The target was a thiol reductase thioredoxin.

Target sequence: MYWKFIHLELKSMTGIKGVWIRDVMELNEENFDREVIRSKIPVFVFFWASWCTACKRTQEMVKKLDGEYSEKMKIHSLNVDRNFTISERYNIRGVPTFIVFVDGSETKREIGAKSKKQLEEMISEFV

Starting nanobody sequence, numbered sequentially along the chain: DVQLVESGGGSVQAGGSLRLSCAASGRTSSILEVAWFRQAPGKEREFVVAILWSSGSASYADSVKGRFTISVDNAKDTVYLQMNSLKPEDTAVYYCAATVSLGSFSRFRRYWGLGTQVTVSS

Here is the predicted structure of the unmutated complex.
């Protein structure tokens, strides 16, 4: 299947060993301006924390969304405990939180666990 | 509410060691994670290390890996930061912070100590 070969070429051997599925890019205070603020396309950011049980399942959904939408939207994640300044800037008081940025500005926010369908609906407005 | 009191700061020469303590009181059963941050003069506050309250699993900033070790004493509700091989670049006010559940994983609040000064002279 040509789709699998193209996908494998970009993300290594996905699906054969779980360790080969690439995580989405982790944002930090060094890359946030470049990847979010100065992005020329919409950016979907998944805010999470290691102590957040629901965030584990959500991470798997976000990986799938990245595979499906990566050409039209940047899909990234950010650990709220590792990135205190950014977390305070956007007033993150619950996890998981999902924010869509357009032209560097927060445009939409969803708080709490969501289904993949709900996240797709959130993203589809911007693609 | 959770209250945090840091102690163990001080002055030491490069290559030396210090042990910081963060004693927690109040709603300590609701603590999810404790972290250490530091702020040097003229710099923004930066992450140093965090430990999950229940599991003891820890993660470290790259700049301190191999030199710093975090641990928790659940009997005393106290987190310790052992700092070895200290460098002048480690000079900062060290703050501990606790992330506390507000009854669900989706809602939380952070509490901060007042900080303890660490000074490493060459």
């Amino acid at each position: 299947m040509y789709w699998k070969f193209i996908h494998l070429e970009l993300k290594s051997m996905t699906g054969i060993k779980g360790v080969w599925i690439r995580d989405v890019m982790e944002l930090n205070e060094e890359n946030f301006d470049r990847e979010v603020i100065r992005s020329k396309i919409p950016v979907f950011v998944f805010f999470w924390a290691s102590w957040c049980t629901a965030c584990k399942r959500t991470q798997e959904m976000v990986k799938k969304l990245d595979g499906e939408y990566s050409e039209k939207m940047k899909i990234h994640s950010l650990n709220v405990d590792r990135n205190f300044t950014i977390s305070e800037r956007y007033n993150i008081r619950g996890v998981p939180t999902f924010i869509v940025f357009v032209d560097g500005s927060e445009t939409k926010r969803e708080i709490g666990a969501k289904s993949k369908k709900q996240l797709e609906e959130m993203i589809s407005e911007f693609v | 509410d959770v209250q945090l009191v840091e102690s163990g700061g001080g002055s030491v020469q490069a290559g030396g060691s210090l042990r910081l303590s963060c004693a927690a009181s109040g709603r300590t059963s609701s603590i999810l994670e404790v972290a250490w941050f530091r702020q040097a003069p003229g710099k923004e506050r930066e992450f140093v290390v965090a430990i999950l309250w229940s599991s003891g699993s820890a993660s470290y900033a790259d700049s301190v890996k191999g030199r710093f070790t975090i641990s928790v004493d659940n009997a005393k509700d106290t987190v310790y930061l052992q700092m070895n091989s200290l460098k002048p670049e480690d000079t900062a006010v060290y703050y501990c912070a606790a992330t506390v559940s507000l009854g669900s994983f989706s809602r939380f609040r952070r509490y901060w100590g007042l900080g303890t000064q660490v000074t490493v002279s060459s």

All structures and binding effects described here came from computational predictions of the complex, and none was measured.

## Mutant 1: L32F, E33P

The CDR1 replacements L32F and E33P were together predicted to impair binding. In the starting design, the binder's Leu32 and Glu33 both rested against target Trp51, and Glu33 also touched target Asp81 despite their shared negative charge. The mutant could not be placed reliably on the target. A bulkier ring beside a backbone-restricting proline may have distorted the loop, although either could have been responsible. The starting design remained the running best.

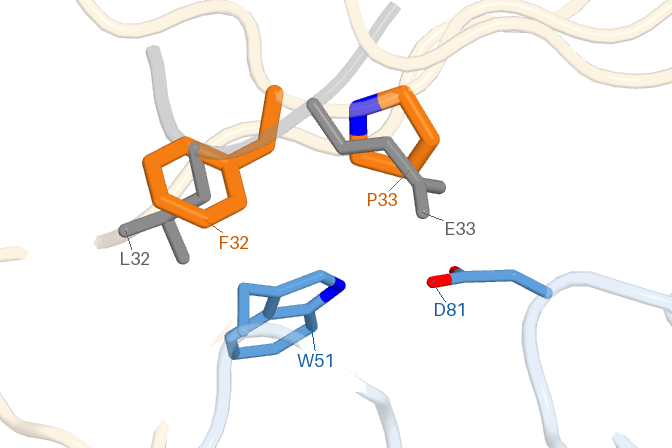
L32F and E33P near target Trp51 and Asp81, with old side chains in gray, new ones in orange and target residues in blue. The close-ups each come from a single predicted structure, whose polar contacts are dashed; some don't hold up in repeat predictions, and the text doesn't count them.

## Mutant 2: S59I, F108T

With S59I in CDR2 and F108T in CDR3, the nanobody was expected to be a much weaker binder. Its Ser59 had hydrogen-bonded to target Arg82. Its Phe108 had lain against target Trp51, Arg93, Gly94 and Val95, pairing backbone to backbone with Arg93. No dependable pose emerged. Isoleucine lacks serine's hydroxyl and threonine covers far less surface than a phenyl ring, so both losses were plausible causes.

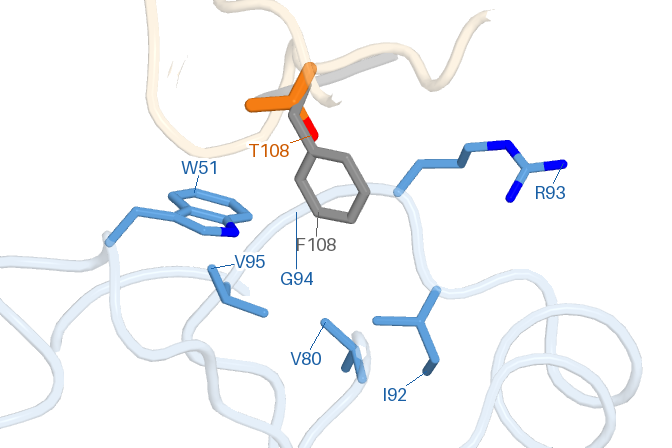
F108T overlaid on the earlier pose, with target Trp51, Val80 and Ile92 through Val95.

## Mutant 3: T99S, R107L

The CDR3 pair T99S and R107L was computed to be favorable. Binder Thr99 had leaned on target Trp51, whereas Ser99 hydrogen-bonded to target Asp81. Removing the methyl group may have freed the hydroxyl to reach the carboxylate. Binder position 107 only grazed target Arg93 and Gly94 as either residue, though leucine removed a positive charge near Arg93. The gain could not be divided between the replacements, and both entered the running best.

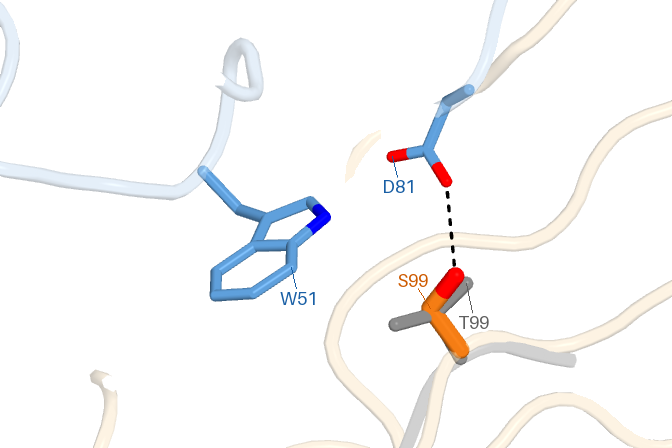
T99S with target Trp51 and Asp81.

## Mutant 4: L32N

L32N in CDR1 was predicted to be neutral. The binder's Asn32 sat against target Trp51, as leucine had. An uncharged amide of similar size could apparently stand in for the hydrocarbon side chain, suggesting that this contact did not strictly require a hydrophobic residue. The running best kept Leu32.

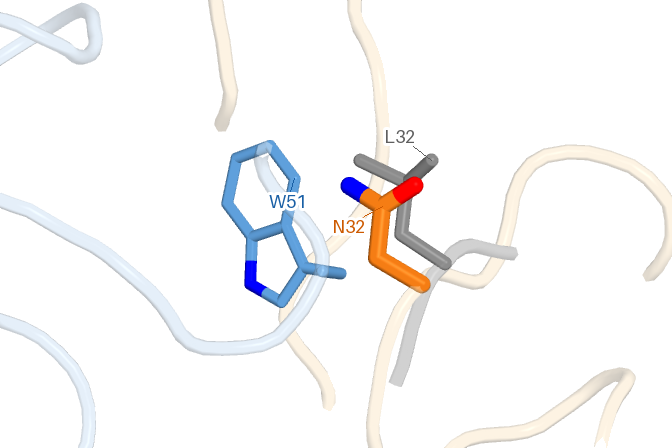
L32N beside target Trp51.

## Mutant 5: F108Y

The CDR3 replacement F108Y outperformed the running best in silico. The binder's Tyr108 preserved the ring's contacts with target Trp51, Arg93 and Gly94, along with the backbone pairing to Arg93. It gave up contact with target Val95, but reached Val80 and hydrogen-bonded to the backbone of Ile92. The added hydroxyl probably anchored the ring to a polar group that phenylalanine could not engage. Tyr108 was carried forward.

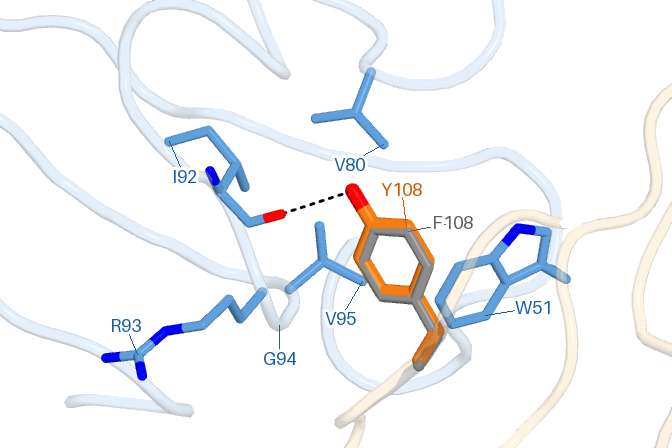
F108Y among target Trp51, Val80 and Ile92 through Val95.

## Mutant 6: L32W, S59G

Combining L32W in CDR1 with S59G in CDR2 was predicted to be strongly deleterious. In the running best, binder Leu32 met target Trp51, while binder Ser59 only brushed target Arg82. The mutant's placement was too uncertain to assign new contacts. Tryptophan may have been too large for the space beside Trp51, or glycine may have loosened CDR2. Neither was kept.

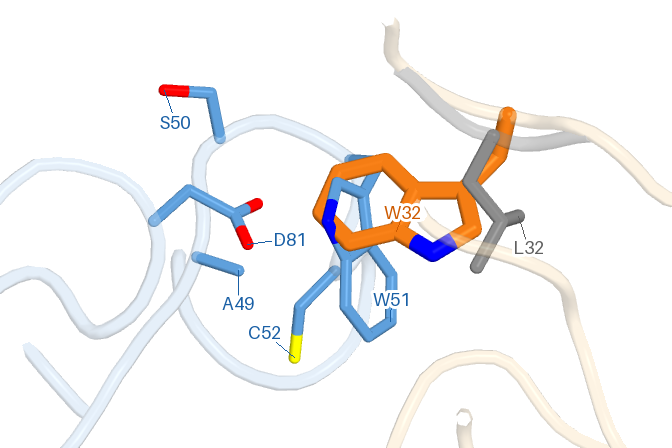
L32W overlaid on the earlier pose, with target Ala49 through Cys52 and Asp81.

## Mutant 7: L52Q, S99Q

A large loss of binding was predicted for L52Q in CDR2 together with S99Q in CDR3. Binder Leu52 had covered target Ser50 and Trp51, and binder Ser99 had hydrogen-bonded to target Asp81. The prediction did not settle on a trustworthy complex. Glutamine made a nonpolar contact polar at position 52 and may have been too long for the site at position 99. The running best was unchanged.

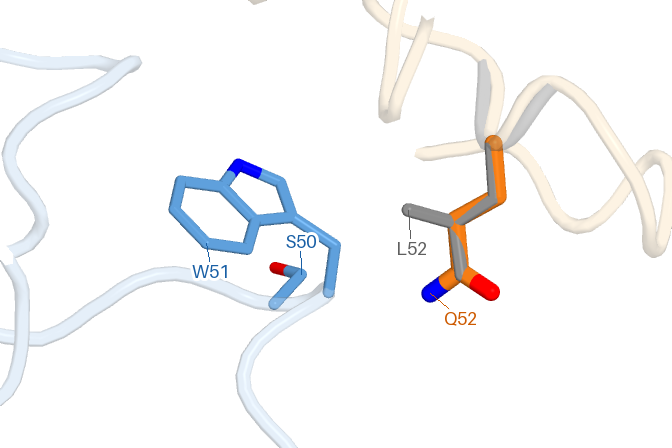
L52Q overlaid on the earlier pose, with target Ser50 and Trp51.

## Mutant 8: L32E

L32E in CDR1 underperformed badly in silico. The binder's Glu32 still lay against target Trp51, so the contacts alone did not explain the drop. Because asparagine had been tolerated, the charge or extra length of glutamate was a likelier cause than polarity itself. A carboxylate is costly to shield from water, and this one was next to the binder's own Glu33. Leu32 stayed.

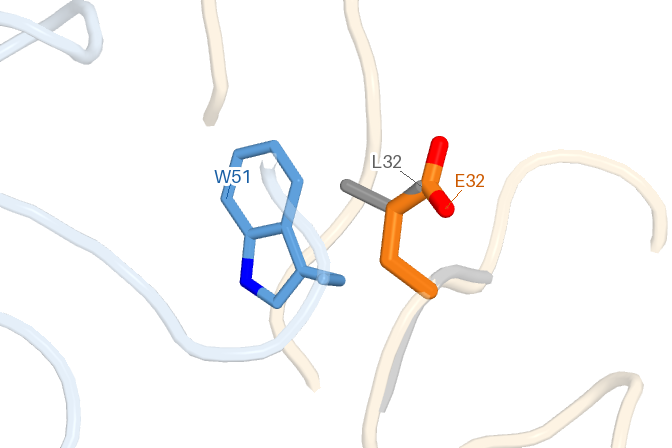
L32E beside target Trp51, with the earlier binder overlaid on the new pose.

## Mutant 9: L107A, R110S

The CDR3 replacements L107A and R110S were computed to be highly unfavorable. Binder Leu107 had made only glancing contact with target Arg93 and Gly94. Binder Arg110 had formed a salt bridge with target Asp81, hydrogen-bonded to the Val80 backbone and rested on Phe84. No reliable pose was found. Serine has neither the reach nor the charge for that role, making R110S the likelier cause, though this mutant did not isolate it.

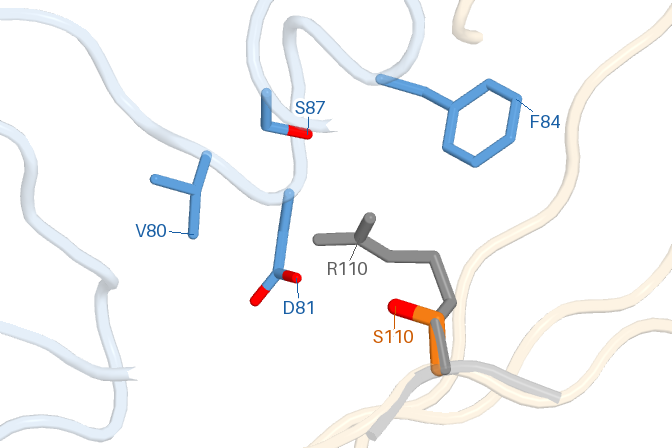
R110S overlaid on the earlier pose, with target Val80, Asp81, Phe84 and Ser87.

## Mutant 10: R110I

On its own, R110I in CDR3 was predicted to impair binding severely. The mutant had no well-defined position on the target. Isoleucine could in principle offer a nonpolar surface to target Phe84, but it could not reproduce arginine's bonds to target Asp81 and Val80. This suggested that the charged tip or the length of the arginine mattered, and the running best retained it.

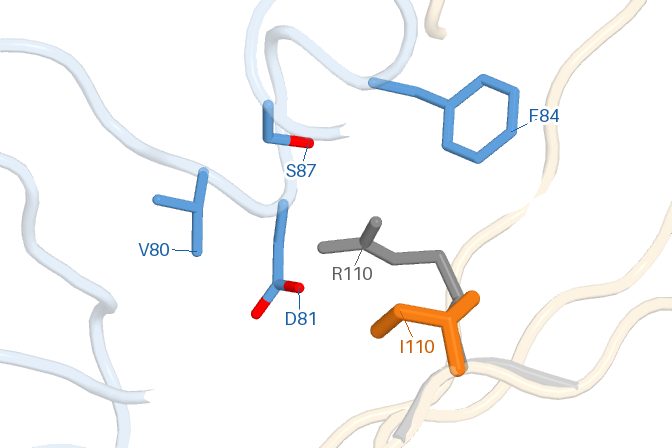
R110I overlaid on the earlier pose, with target Val80, Asp81, Phe84 and Ser87.

## Mutant 11: E33K

The CDR1 charge reversal E33K gave what was expected to be a far weaker binder. Binder Glu33 had touched target Trp51 and Asp81, and lysine might have seemed a better partner for the aspartate. Yet the complex could no longer be modelled with confidence, and the contacts did not reveal why. Lysine may have fitted poorly or repelled the binder's Arg110, which already paired with Asp81. Glu33 remained.

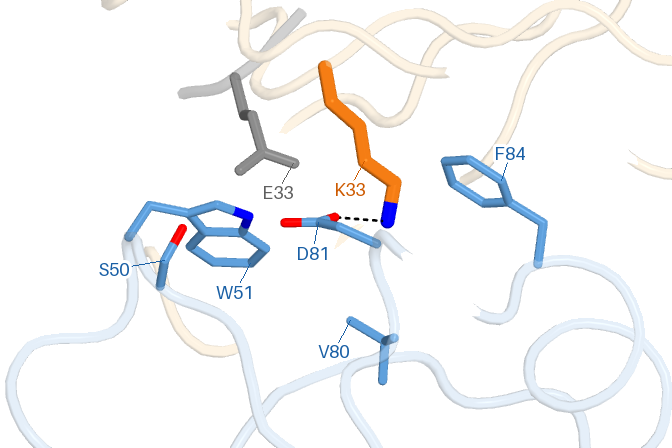
E33K with target Ser50, Trp51, Val80, Asp81 and Phe84.

## Mutant 12: Y108I, R110I

Y108I and R110I, both in CDR3, were predicted to be very deleterious. They removed the binder's ring between target Trp51 and the Ile92–Gly94 loop, as well as its salt-bridge partner for target Asp81. No credible pose resulted. R110I had already caused a large predicted loss alone, so this mutant said little about isoleucine at position 108.

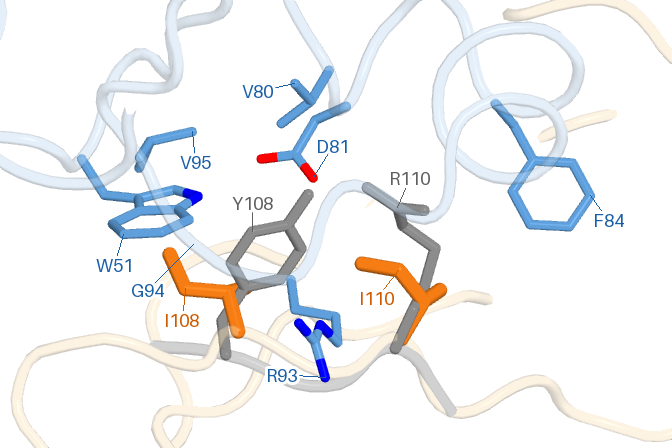
Y108I and R110I overlaid on the earlier pose, with target Trp51, Val80, Asp81, Phe84 and Arg93 through Val95.

## Mutant 13: L107I, Y108N

The mutant carrying L107I and Y108N in CDR3 greatly underperformed the running best in silico. Its binding mode was unresolved. Binder Leu107 had been peripheral, and isoleucine was a modest change. Asparagine, however, was probably too short to fill the space that Tyr108 occupied among target Trp51, Val80, Arg93 and Gly94, or to reach the Ile92 backbone. Loss of the ring was the more plausible explanation, but was not tested separately.

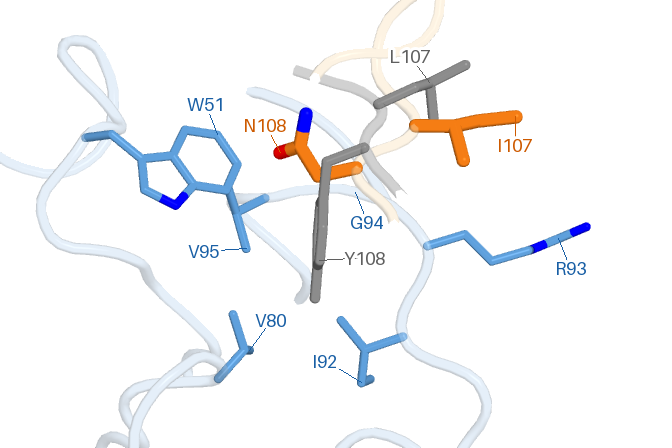
L107I and Y108N overlaid on the earlier pose, with target Trp51, Val80 and Ile92 through Val95.

## Mutant 14: R110L

R110L in CDR3 was computed to be strongly unfavorable. As with serine and isoleucine at this binder position, no convincing complex formed. Leucine lacks isoleucine's branching next to the backbone, so that feature was unlikely to be the problem. What all these residues lacked was a long, positively charged side chain able to meet target Asp81. Arg110 stayed in the running best.

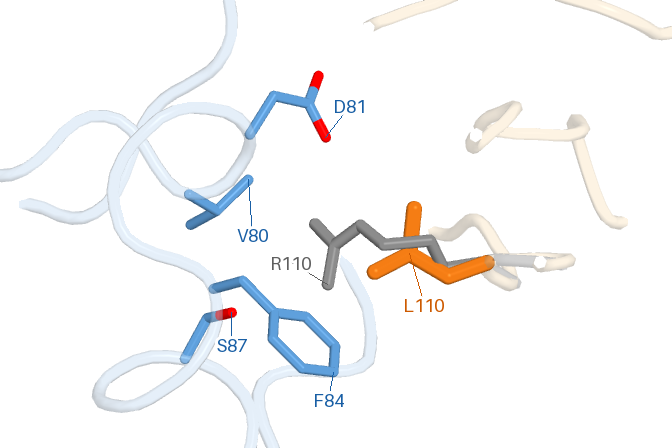
R110L overlaid on the earlier pose, with target Val80, Asp81, Phe84 and Ser87.

## Mutant 15: A35E, S106G

A35E in CDR1 and S106G in CDR3 were jointly predicted to improve binding. Binder Ala35 had made no consistent target contact, and Glu35 brought another negative charge near target Asp81. Binder Gly106 kept the backbone pairing with target Val95 but lost serine's packing and additional hydrogen bonding there. Binder Arg110 also lost its bond to the target's Val80 backbone.

These contacts did not account for the gain. Glycine may have eased the loop's backbone geometry, or Glu35 may have helped position Arg110. Both replacements joined the running best.

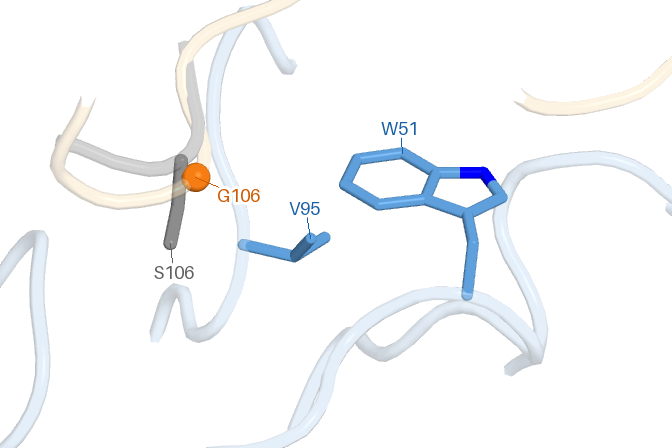
S106G with target Trp51 and Val95.

## Mutant 16: L32I, Y108F

With L32I in CDR1 and Y108F in CDR3, much weaker binding was predicted. Binder Leu32 had contacted target Trp51, and the hydroxyl of binder Tyr108 had presumably supplied the bond to the target's Ile92 backbone. The mutant yielded no reliable arrangement. Removing the hydroxyl undid an earlier gain, but Phe108 had supported a pose in earlier designs, so the differently branched Ile32 may also have contributed. Neither was retained.

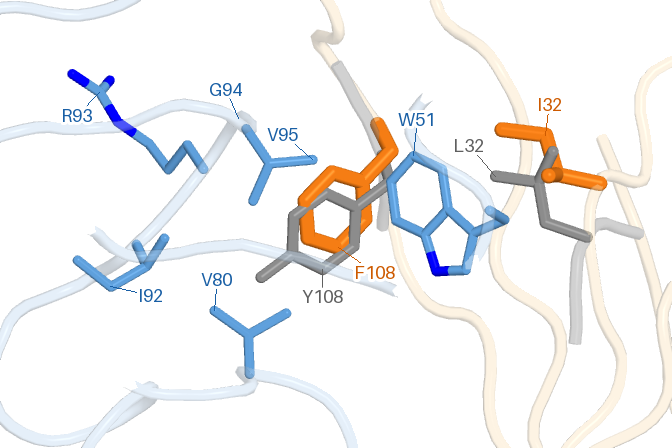
L32I and Y108F with target Trp51, Val80 and Ile92 through Val95.

## Mutant 17: L32W, G106V

L32W in CDR1 plus G106V in CDR3 was predicted to be sharply deleterious. Binder Leu32 had rested on target Trp51, and binder Gly106 had paired with the target's Val95 backbone. The prediction left the mutant's position uncertain. Valine could have crowded that close backbone approach, but Trp32 had also appeared in another strongly disfavored mutant, so the cause stayed ambiguous. The running best did not change.

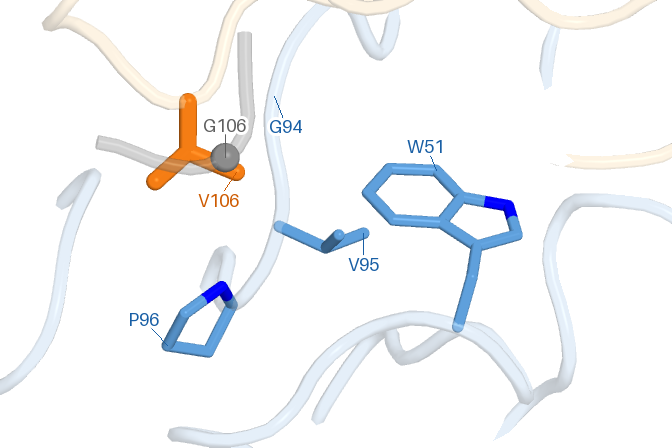
G106V overlaid on the earlier pose, with target Trp51, Gly94, Val95 and Pro96.

## Mutant 18: L102E, G106S

The CDR3 replacements L102E and G106S underperformed by a wide margin in silico. Binder position 102 had no persistent target contact before or after, but the pose shifted, and binder Ser106 paired with the backbone of target Ala113 instead of Val95. Binder Leu32 left target Trp51, and binder Glu33 left target Asp81. The binder's Ser99, Leu107 and Tyr108 gained contacts with target Trp51, Gly94 and Cys52, respectively, which apparently did not compensate. Since Ser106 had suited the original pose in earlier designs, Glu102 may have acted indirectly by reshaping CDR3.

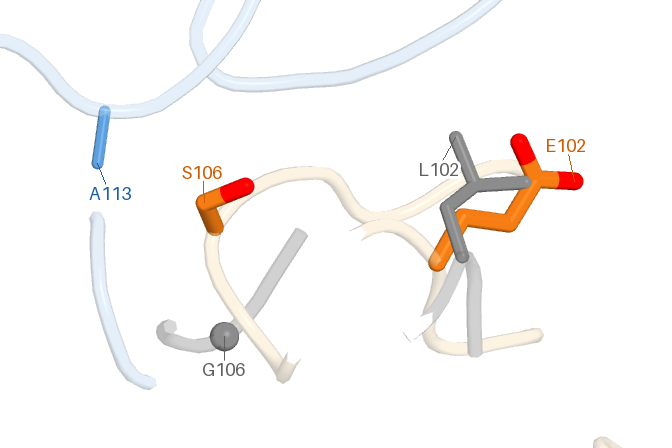
L102E and G106S with target Ala113, showing the earlier binder overlaid on the new pose.

## What the predictions favored

The overall best was mutant 15, which carried A35E, T99S, S106G, R107L and F108Y. It was predicted to bind far better than the starting design, although its modelled interface was only moderately confident.

Final nanobody sequence: DVQLVESGGGSVQAGGSLRLSCAASGRTSSILEVEWFRQAPGKEREFVVAILWSSGSASYADSVKGRFTISVDNAKDTVYLQMNSLKPEDTAVYYCAASVSLGSFGLYRRYWGLGTQVTVSS

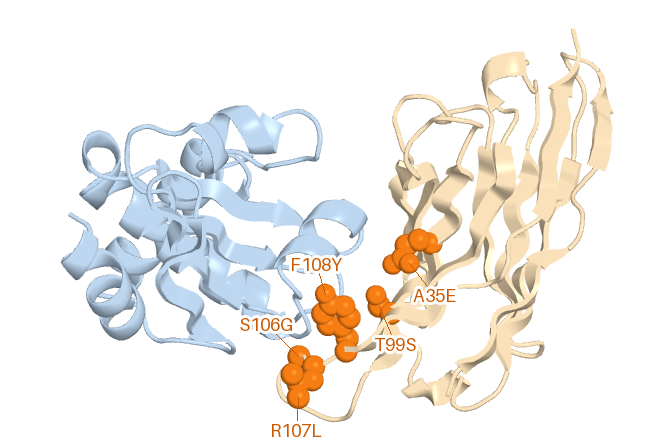
The final complex, with the target in pale blue, the binder in pale orange and side chains differing from the start as orange spheres.

The clearest preferences lay in the binder's CDR3. The predictions favored tyrosine at 108, with its ring against target Trp51 and its hydroxyl available to the Ile92 backbone. They also favored arginine at 110, pairing with target Asp81 and resting on the helix residue Phe84. Serine at 99, bonding to Asp81, and glycine at 106, meeting the Val95 backbone, belonged to improved mutants, though neither was tested alone.

Around this core, the binder's Leu32, Glu33 and Leu52 covered target Trp51, with uncharged, medium-sized asparagine also tolerated at 32. Binder framework residues Phe37 and Trp112 lay against target Phe84, while binder Phe47 and Ser59 met target Arg82.

The predictions argued against aliphatic residues at binder position 110, glutamate at 32 and lysine at 33. Large aromatics at 32 and nonaromatic residues at 108 also fared poorly, but only alongside other replacements. Simple charge matching was an unreliable guide, since the best design placed both Glu33 and Glu35 near the target's Asp81.